Side-chain substitutions in a minibinder against an Spx/MgsR family protein

The target is an Spx/MgsR family RNA polymerase-binding regulatory protein from a gammaproteobacterium. The site is largely helical, with some loop residues, and mixes nonpolar patches with charged side chains. The binder is a 64-residue helical miniprotein. All structures and binding outcomes described here are computational estimates, and none has been measured.

Target sequence: MTKIYGIRSCDTCRKALAWLASHHIKYEFIDLRADGIDEGLVRRWQKVAGWETLLNKRSITWRKIPPFDREDLNADKACELILSFPTVMKRPVLDNGKQVILGFNGLSYDKLQLK

Starting binder: SKERKEFYAMEDEMGELVLKYKDKELFELNREFRKRLRKNPGKMMELLKEYMKKIFEHIKRKSQ

Structure prediction before any mutation:
């Protein structure tokens, strides 16, 4: 079952959902704020996609986090930031158990159809 | 579960308050909460309520 993690009011997330619907891919939407995300899930995404790539350093949330919390980053520290402030993570995150895809554009989801 | 959904919603509200105020002590409270939660995940609601109390007490003190 394909799961997509995001925020319903986010335009990029809406575009991702529209793409999945138009390609007849069944999915479960999970709201990062209302439904939450656990450490195991974040650790999985860090392992598959790389812990640095999971952070959205262009986000408003990232700019609000003090230097002490952003310095000397590693997978553990990044995970704690995401668990505390989910909007610091790239969104949406598509996870079908095999693939983890961060963000959305028209080309990013094409690999869902390669098999 | 219903309890886990309540936890995440309340946790998200506290994270938003911490980000809103950009206060050094609030970020320290967040770090302490994360550490305690990691060590005692079975006490997650108890720890969250303690964390919430500390956040609101700090905000109240600054408004006086």

In the starting model, the binder's first helix runs from target R33–D38 toward T61, K64 and F85. Its second helix meets target I65–D69 and E80–F85. Each candidate is made from, and compared with, the parent sequence, meaning the best design up to that point. Substitutions always refer to the binder.

(1) L19F/R31G gives a large predicted loss, and no reliable binding pose emerges. In the parent, first-helix L19 rests against target T61, K64 and F85, while second-helix R31 lies on target F68 and forms a salt bridge with D69. Phenylalanine may crowd the leucine's space, and glycine both removes the charge and tends to destabilize helices. The starting sequence remains the parent.

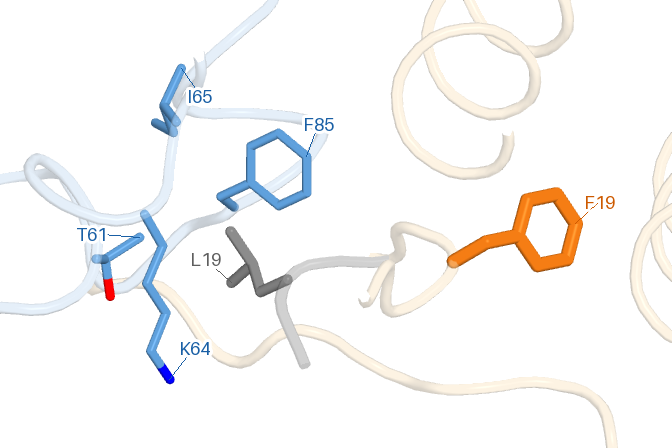
L19F, overlaid on the parent pose, near target T61, K64, I65 and F85, with the old side chain gray, the new one orange and target residues blue. Here and below, any dashes link polar atoms that lie close in one sampled model; a bond that most other predictions lack is treated as absent in the text.

(2) Y8R/R34F comes out far behind in the prediction. On the first helix, Y8 covers target D35 and G36, whereas arginine keeps only G36, and the salt bridge from binder K5 to D35 also disappears. On the second helix, F34 still touches target L83 and S84 but loses arginine's contact with E80 and its hydrogen bond to S84, which a phenyl ring cannot donate.

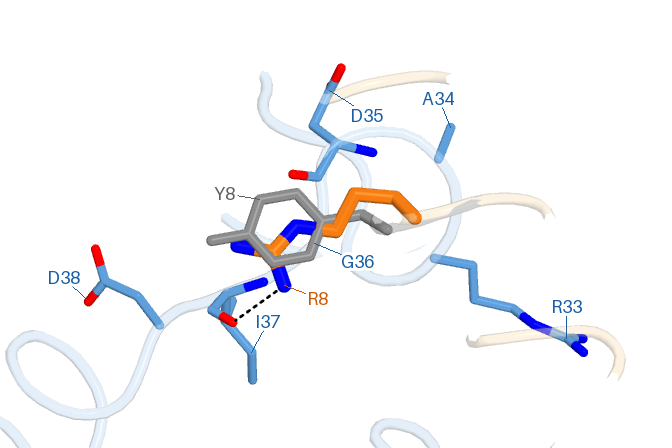
Y8R beside target residues R33 to D38.

(3) F27W/N30Q produces a predicted loss, and the binder shifts. Second-helix F27 sits against target I65, P66 and F85; the larger tryptophan meets L81, S84 and F85 instead. Q30 hydrogen-bonds to the backbone of target S84 and leans on S84 and F85. Farther away, binder Y8 leaves target D35 and G36 for I7. The bigger side chains may not fit the original arrangement, and the new contacts do not appear to compensate.

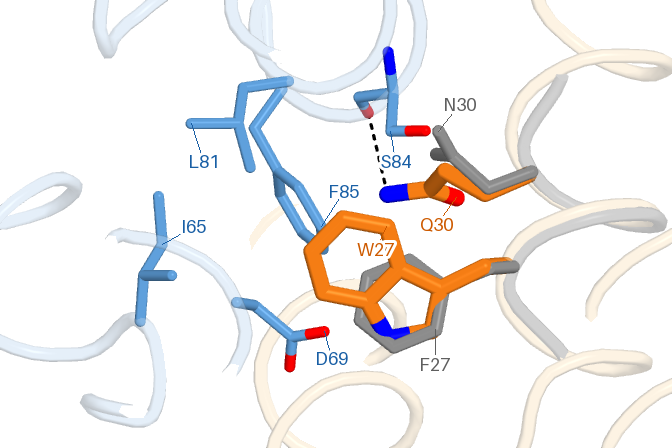
F27W/N30Q near target I65, D69, L81, S84 and F85, with the parent overlaid on the new pose.

(4) With D12E/R34F, the predicted loss is large and the binder cannot be placed with confidence. First-helix D12 forms a salt bridge with target R33, and glutamate retains the charge on a longer arm. R34F, shared with candidate 2, again removes a hydrogen-bond donor beside target S84, so the result says little about D12E itself.

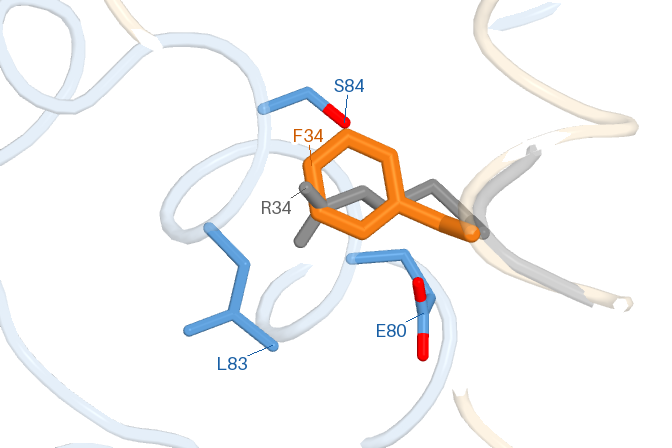
R34F, overlaid on the parent pose, near target E80, L83 and S84.

(5) Y8D/R34Y falls far behind in the prediction, with no dependable pose. Aspartate would put a negative charge next to target D35, where tyrosine provides a packing surface. Y34 can donate a hydrogen bond, but its rigid, uncharged ring may be a poor stand-in for arginine between target E80 and S84.

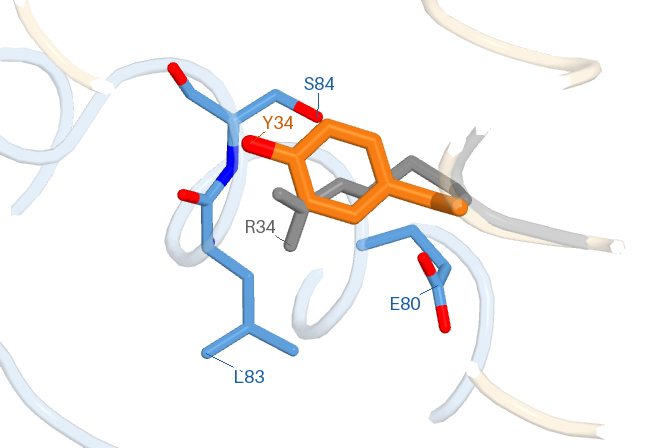
R34Y beside target E80, L83 and S84, superimposed on the parent pose.

(6) A large predicted loss follows L19N/R31K, and the pose is uncertain. Asparagine brings a polar amide to the leucine's contact with target T61, K64 and F85. Lysine keeps the charge that pairs with target D69 but lacks arginine's flat end, which may suit F68. The same positions change in candidate 1, so their effects remain entangled.

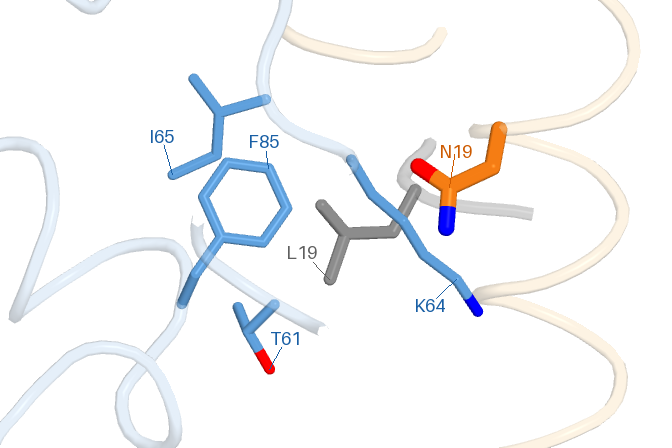
L19N among target T61, K64, I65 and F85.

(7) K22T/R34P also comes out far behind, without a credible predicted pose. K22, in the loop after the first helix, only grazes target K64. Proline is the likelier cause, since it removes R34's contacts with target E80, L83 and S84 and interrupts backbone hydrogen bonding in the second helix.

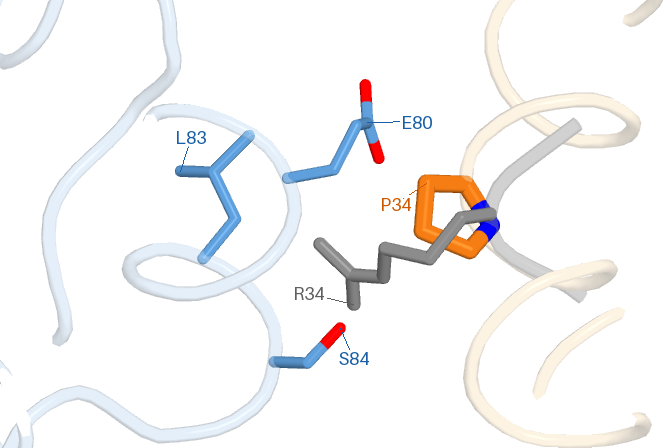
R34P, placed on the parent pose, near target E80, L83 and S84.

(8) For K22R/R34E, the prediction is a large loss with no settled pose. The loop substitution preserves charge, whereas R34E reverses it next to target E80. Repulsion is plausible, as is the cost of giving up the hydrogen bond to target S84.

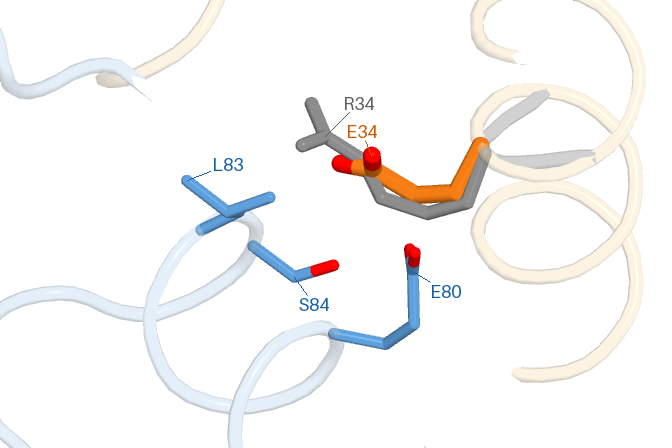
R34E with target E80, L83 and S84, overlaid on the parent pose.

(9) Y8A/R38K gives a predicted gain and becomes the parent sequence. Alanine keeps the contact with target D35 but no longer reaches G36. On the second helix, K38 lacks arginine's salt bridges to target E39 and E80 and remains near the like-charged R43; binder R34 also leaves E80. Because contacts are lost, they do not explain the gain. Alanine's preference for helices might contribute, but neither substitution is tested alone.

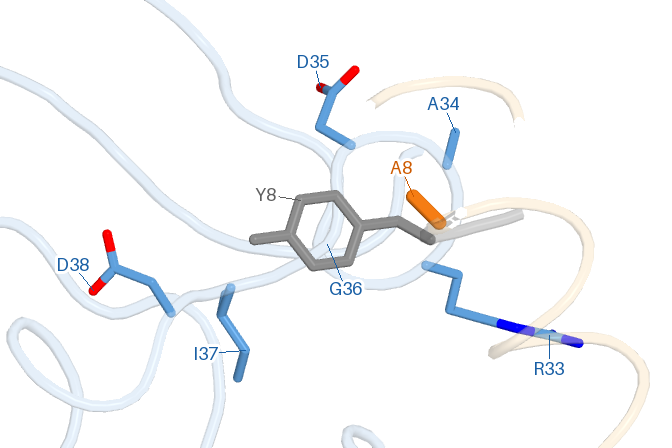
Y8A alongside target residues R33 to D38.

(10) Against this new parent, E16L/F27A shows a large predicted loss and yields no trustworthy pose. First-helix E16 now forms a salt bridge with target R33, which leucine cannot maintain. Alanine removes the ring that covers target I65, P66 and F85, probably leaving that nonpolar patch unfilled.

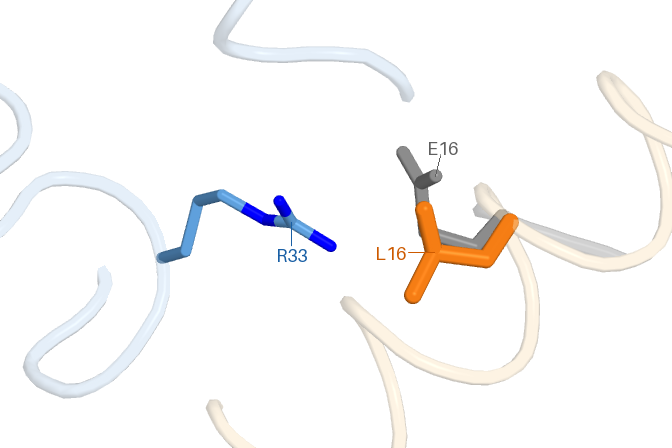
E16L near target R33, superimposed on the parent pose.

(11) D12H/V18A comes out behind in the prediction. Histidine trades the salt bridge with target R33 for packing against G36, L83 and P86 and a hydrogen bond to the L83 backbone. First-helix V18 rests on target F85, which alanine hardly reaches. Binder R34 and K38 regain target E80, while binder E16 and K22 lose packing on target R33 and K64, respectively. Thinner coverage of F85 may contribute to the loss.

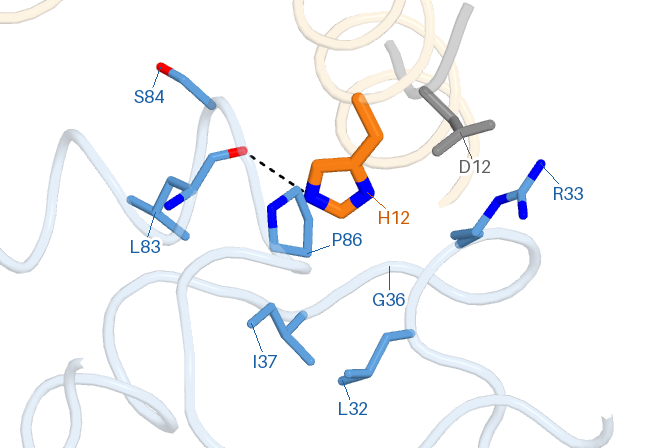
D12H amid target L32, R33, G36, L83 and P86.

(12) A8T/L19E leads to a large predicted loss, with the binder's placement unresolved. Threonine, facing target D35, is less suited to a helix than alanine. Glutamate could in principle pair with target K64, but it also brings a charge against F85. Together with L19F and L19N, this suggests that position 19 needs a nonpolar side chain of about leucine's size.

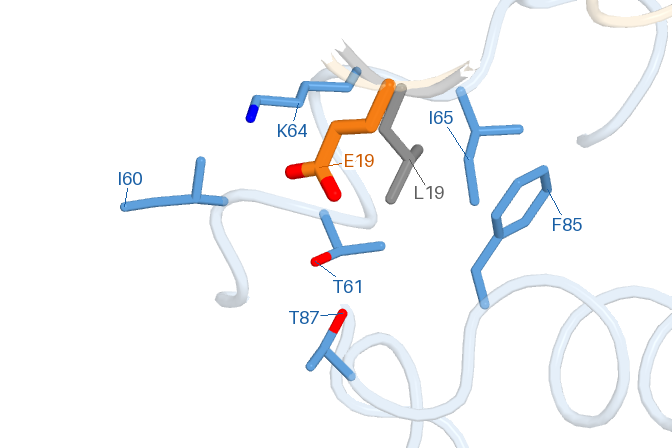
L19E, overlaid on the parent pose, near target T61, K64, I65 and F85.

(13) The prediction puts E16L/K22R far behind and offers no reliable pose. Leucine again removes the salt bridge to target R33, and arginine replaces a lysine that, in this parent, lies against target K64. Each substitution has appeared in an earlier large loss, so either could be responsible.

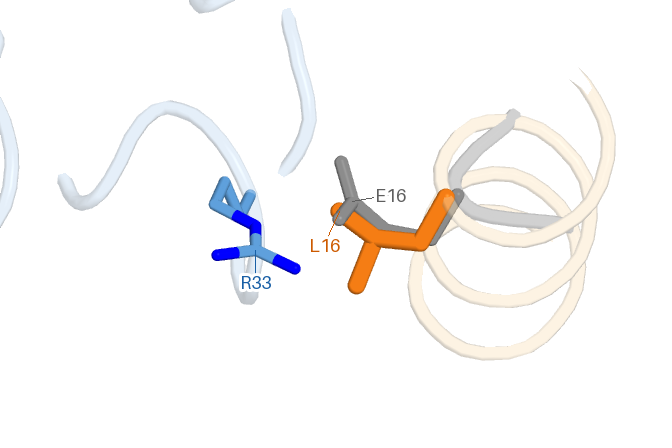
E16L beside target R33, placed on the parent pose.

(14) A8G/F27L incurs a large predicted loss, and no pose is well supported. Glycine removes the methyl group that touches target D35 and may loosen the first helix. Leucine is nonpolar but offers target I65, P66 and F85 no aromatic face. Since tryptophan and alanine also accompany losses at position 27, phenylalanine's particular shape may matter.

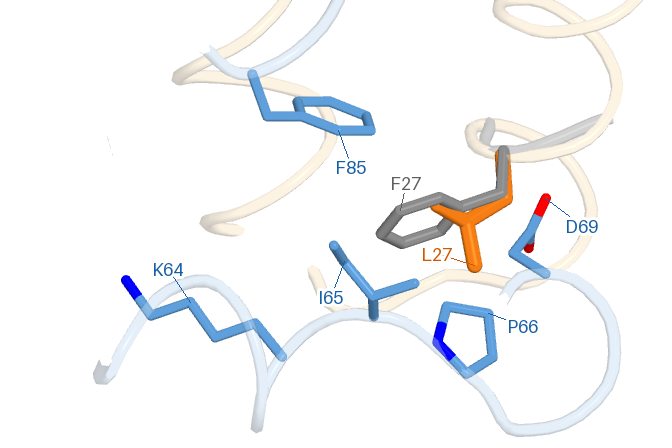
F27L near target K64, I65, P66, D69 and F85, overlaid on the parent pose.

(15) G15E/R34I ends up far behind in the prediction and lacks a convincing pose. First-helix G15 lies just within reach of target S84 and F85, where a glutamate may have no room. Isoleucine cannot reproduce the hydrogen bonds that R34 makes in this parent to target S84 and the L83 backbone.

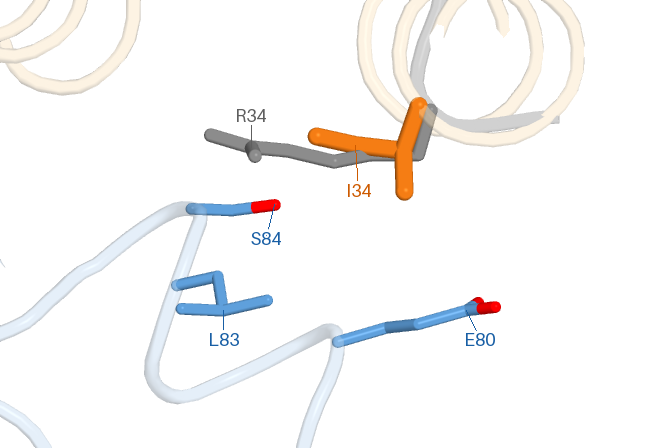
R34I, superimposed on the parent pose, near target E80, L83 and S84.

(16) V18F/N30F brings a large predicted loss, again without a firm pose. V18 packs against target F85, and N30 hydrogen-bonds to target S84 from the second helix. Adding rings at both positions may overcrowd these adjacent target residues, and it eliminates that hydrogen bond.

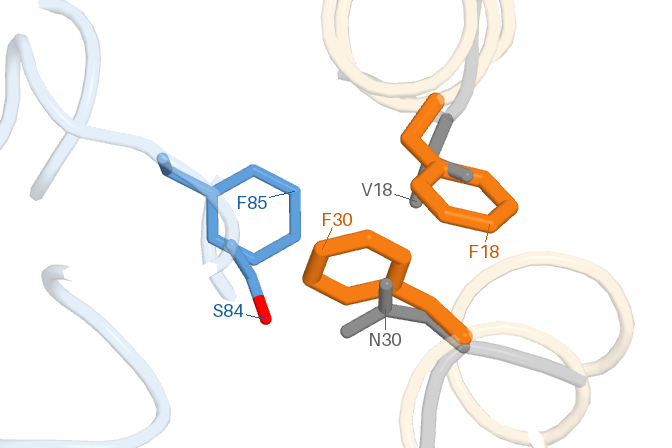
V18F/N30F around target S84 and F85, overlaid on the parent pose.

(17) For R4Q/E16W, the predicted loss is large and the pose is in doubt. First-helix R4 only brushes target I37 and D38, although glutamine does remove a positive charge near that aspartate. Tryptophan replaces E16's salt bridge to target R33 with a bulky neutral ring, which may be the more disruptive change.

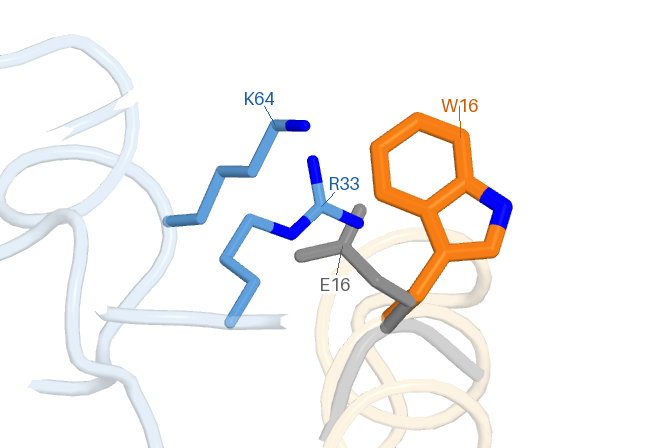
E16W near target R33 and K64, placed on the parent pose.

(18) L29I/R61K comes out behind in the prediction. Neither position, in the second and third helices respectively, makes a persistent target contact before or after, so interface contacts do not account for the loss. An effect on the binder's own fold is possible.

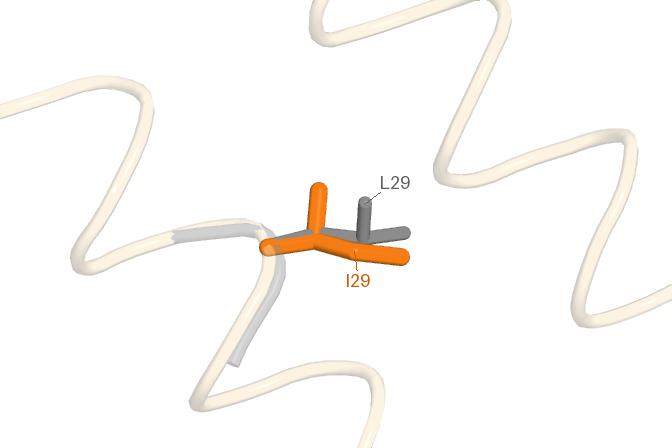
L29I, with no target residue close enough to be drawn.

(19) A8I/D12W delivers a predicted gain and becomes the parent sequence. Isoleucine touches target D35 and restores the G36 contact. Tryptophan gives up the salt bridge to target R33 but packs against I7, L32, R33, P86 and T87. Binder E16 loses its contacts with R33, while binder K38 gains a salt bridge to target E39. Burying this largely nonpolar surface plausibly outweighs the lost charge pairs, although the two substitutions are not separated.

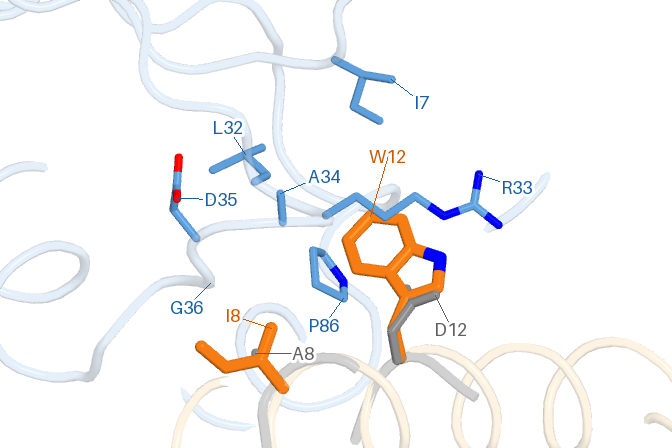
A8I/D12W against target I7, L32, R33, D35, G36 and P86.

Candidate 19 is the best design overall. It carries Y8I/D12W/R38K relative to the start, comes out far ahead of it in the prediction, and has a confidently modelled interface.

Final binder: SKERKEFIAMEWEMGELVLKYKDKELFELNREFRKRLKKNPGKMMELLKEYMKKIFEHIKRKSQ

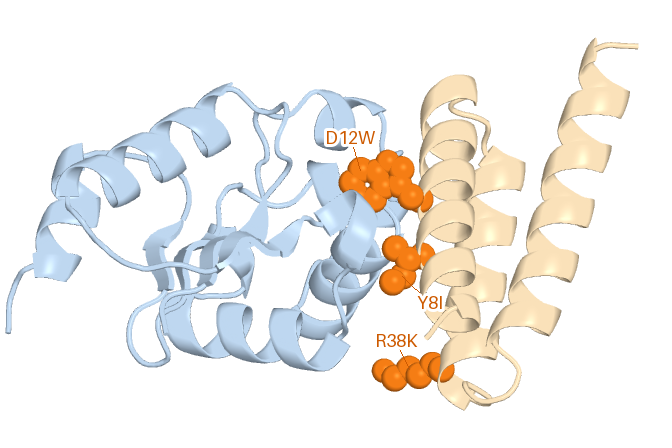
The final complex, with the target pale blue, the binder pale orange and the side chains that differ from the start as orange spheres.

The predictions favor a binder that covers two mostly nonpolar areas of this target. At one, a large aromatic residue at binder position 12 lies against target I7, L32, R33, P86 and T87, accompanied by a compact nonpolar residue at position 8 over D35 and G36. At the other, binder V18, L19 and F27 surround target F85, with leucine extending to T61 and K64 and phenylalanine to I65 and P66.

Polar contacts border these areas. The favored arrangement has binder N30 and R34 hydrogen-bonding to target S84, R34 also reaching the L83 backbone, and R31 lying on target F68 while pairing with D69. Binder K38 pairs with target E39, although salt bridges alone are a poor guide, since both predicted gains give some up.

The predictions disfavor replacing R34, making position 19 polar or bulkier, resizing the side chains at 18, 27 and 30, and placing glycine or proline in the contact helices. Hydrophobic replacements of E16 also accompany losses, even though its salt bridge is absent from the final model. Because every candidate changes two positions, each of these preferences is an inference from paired substitutions.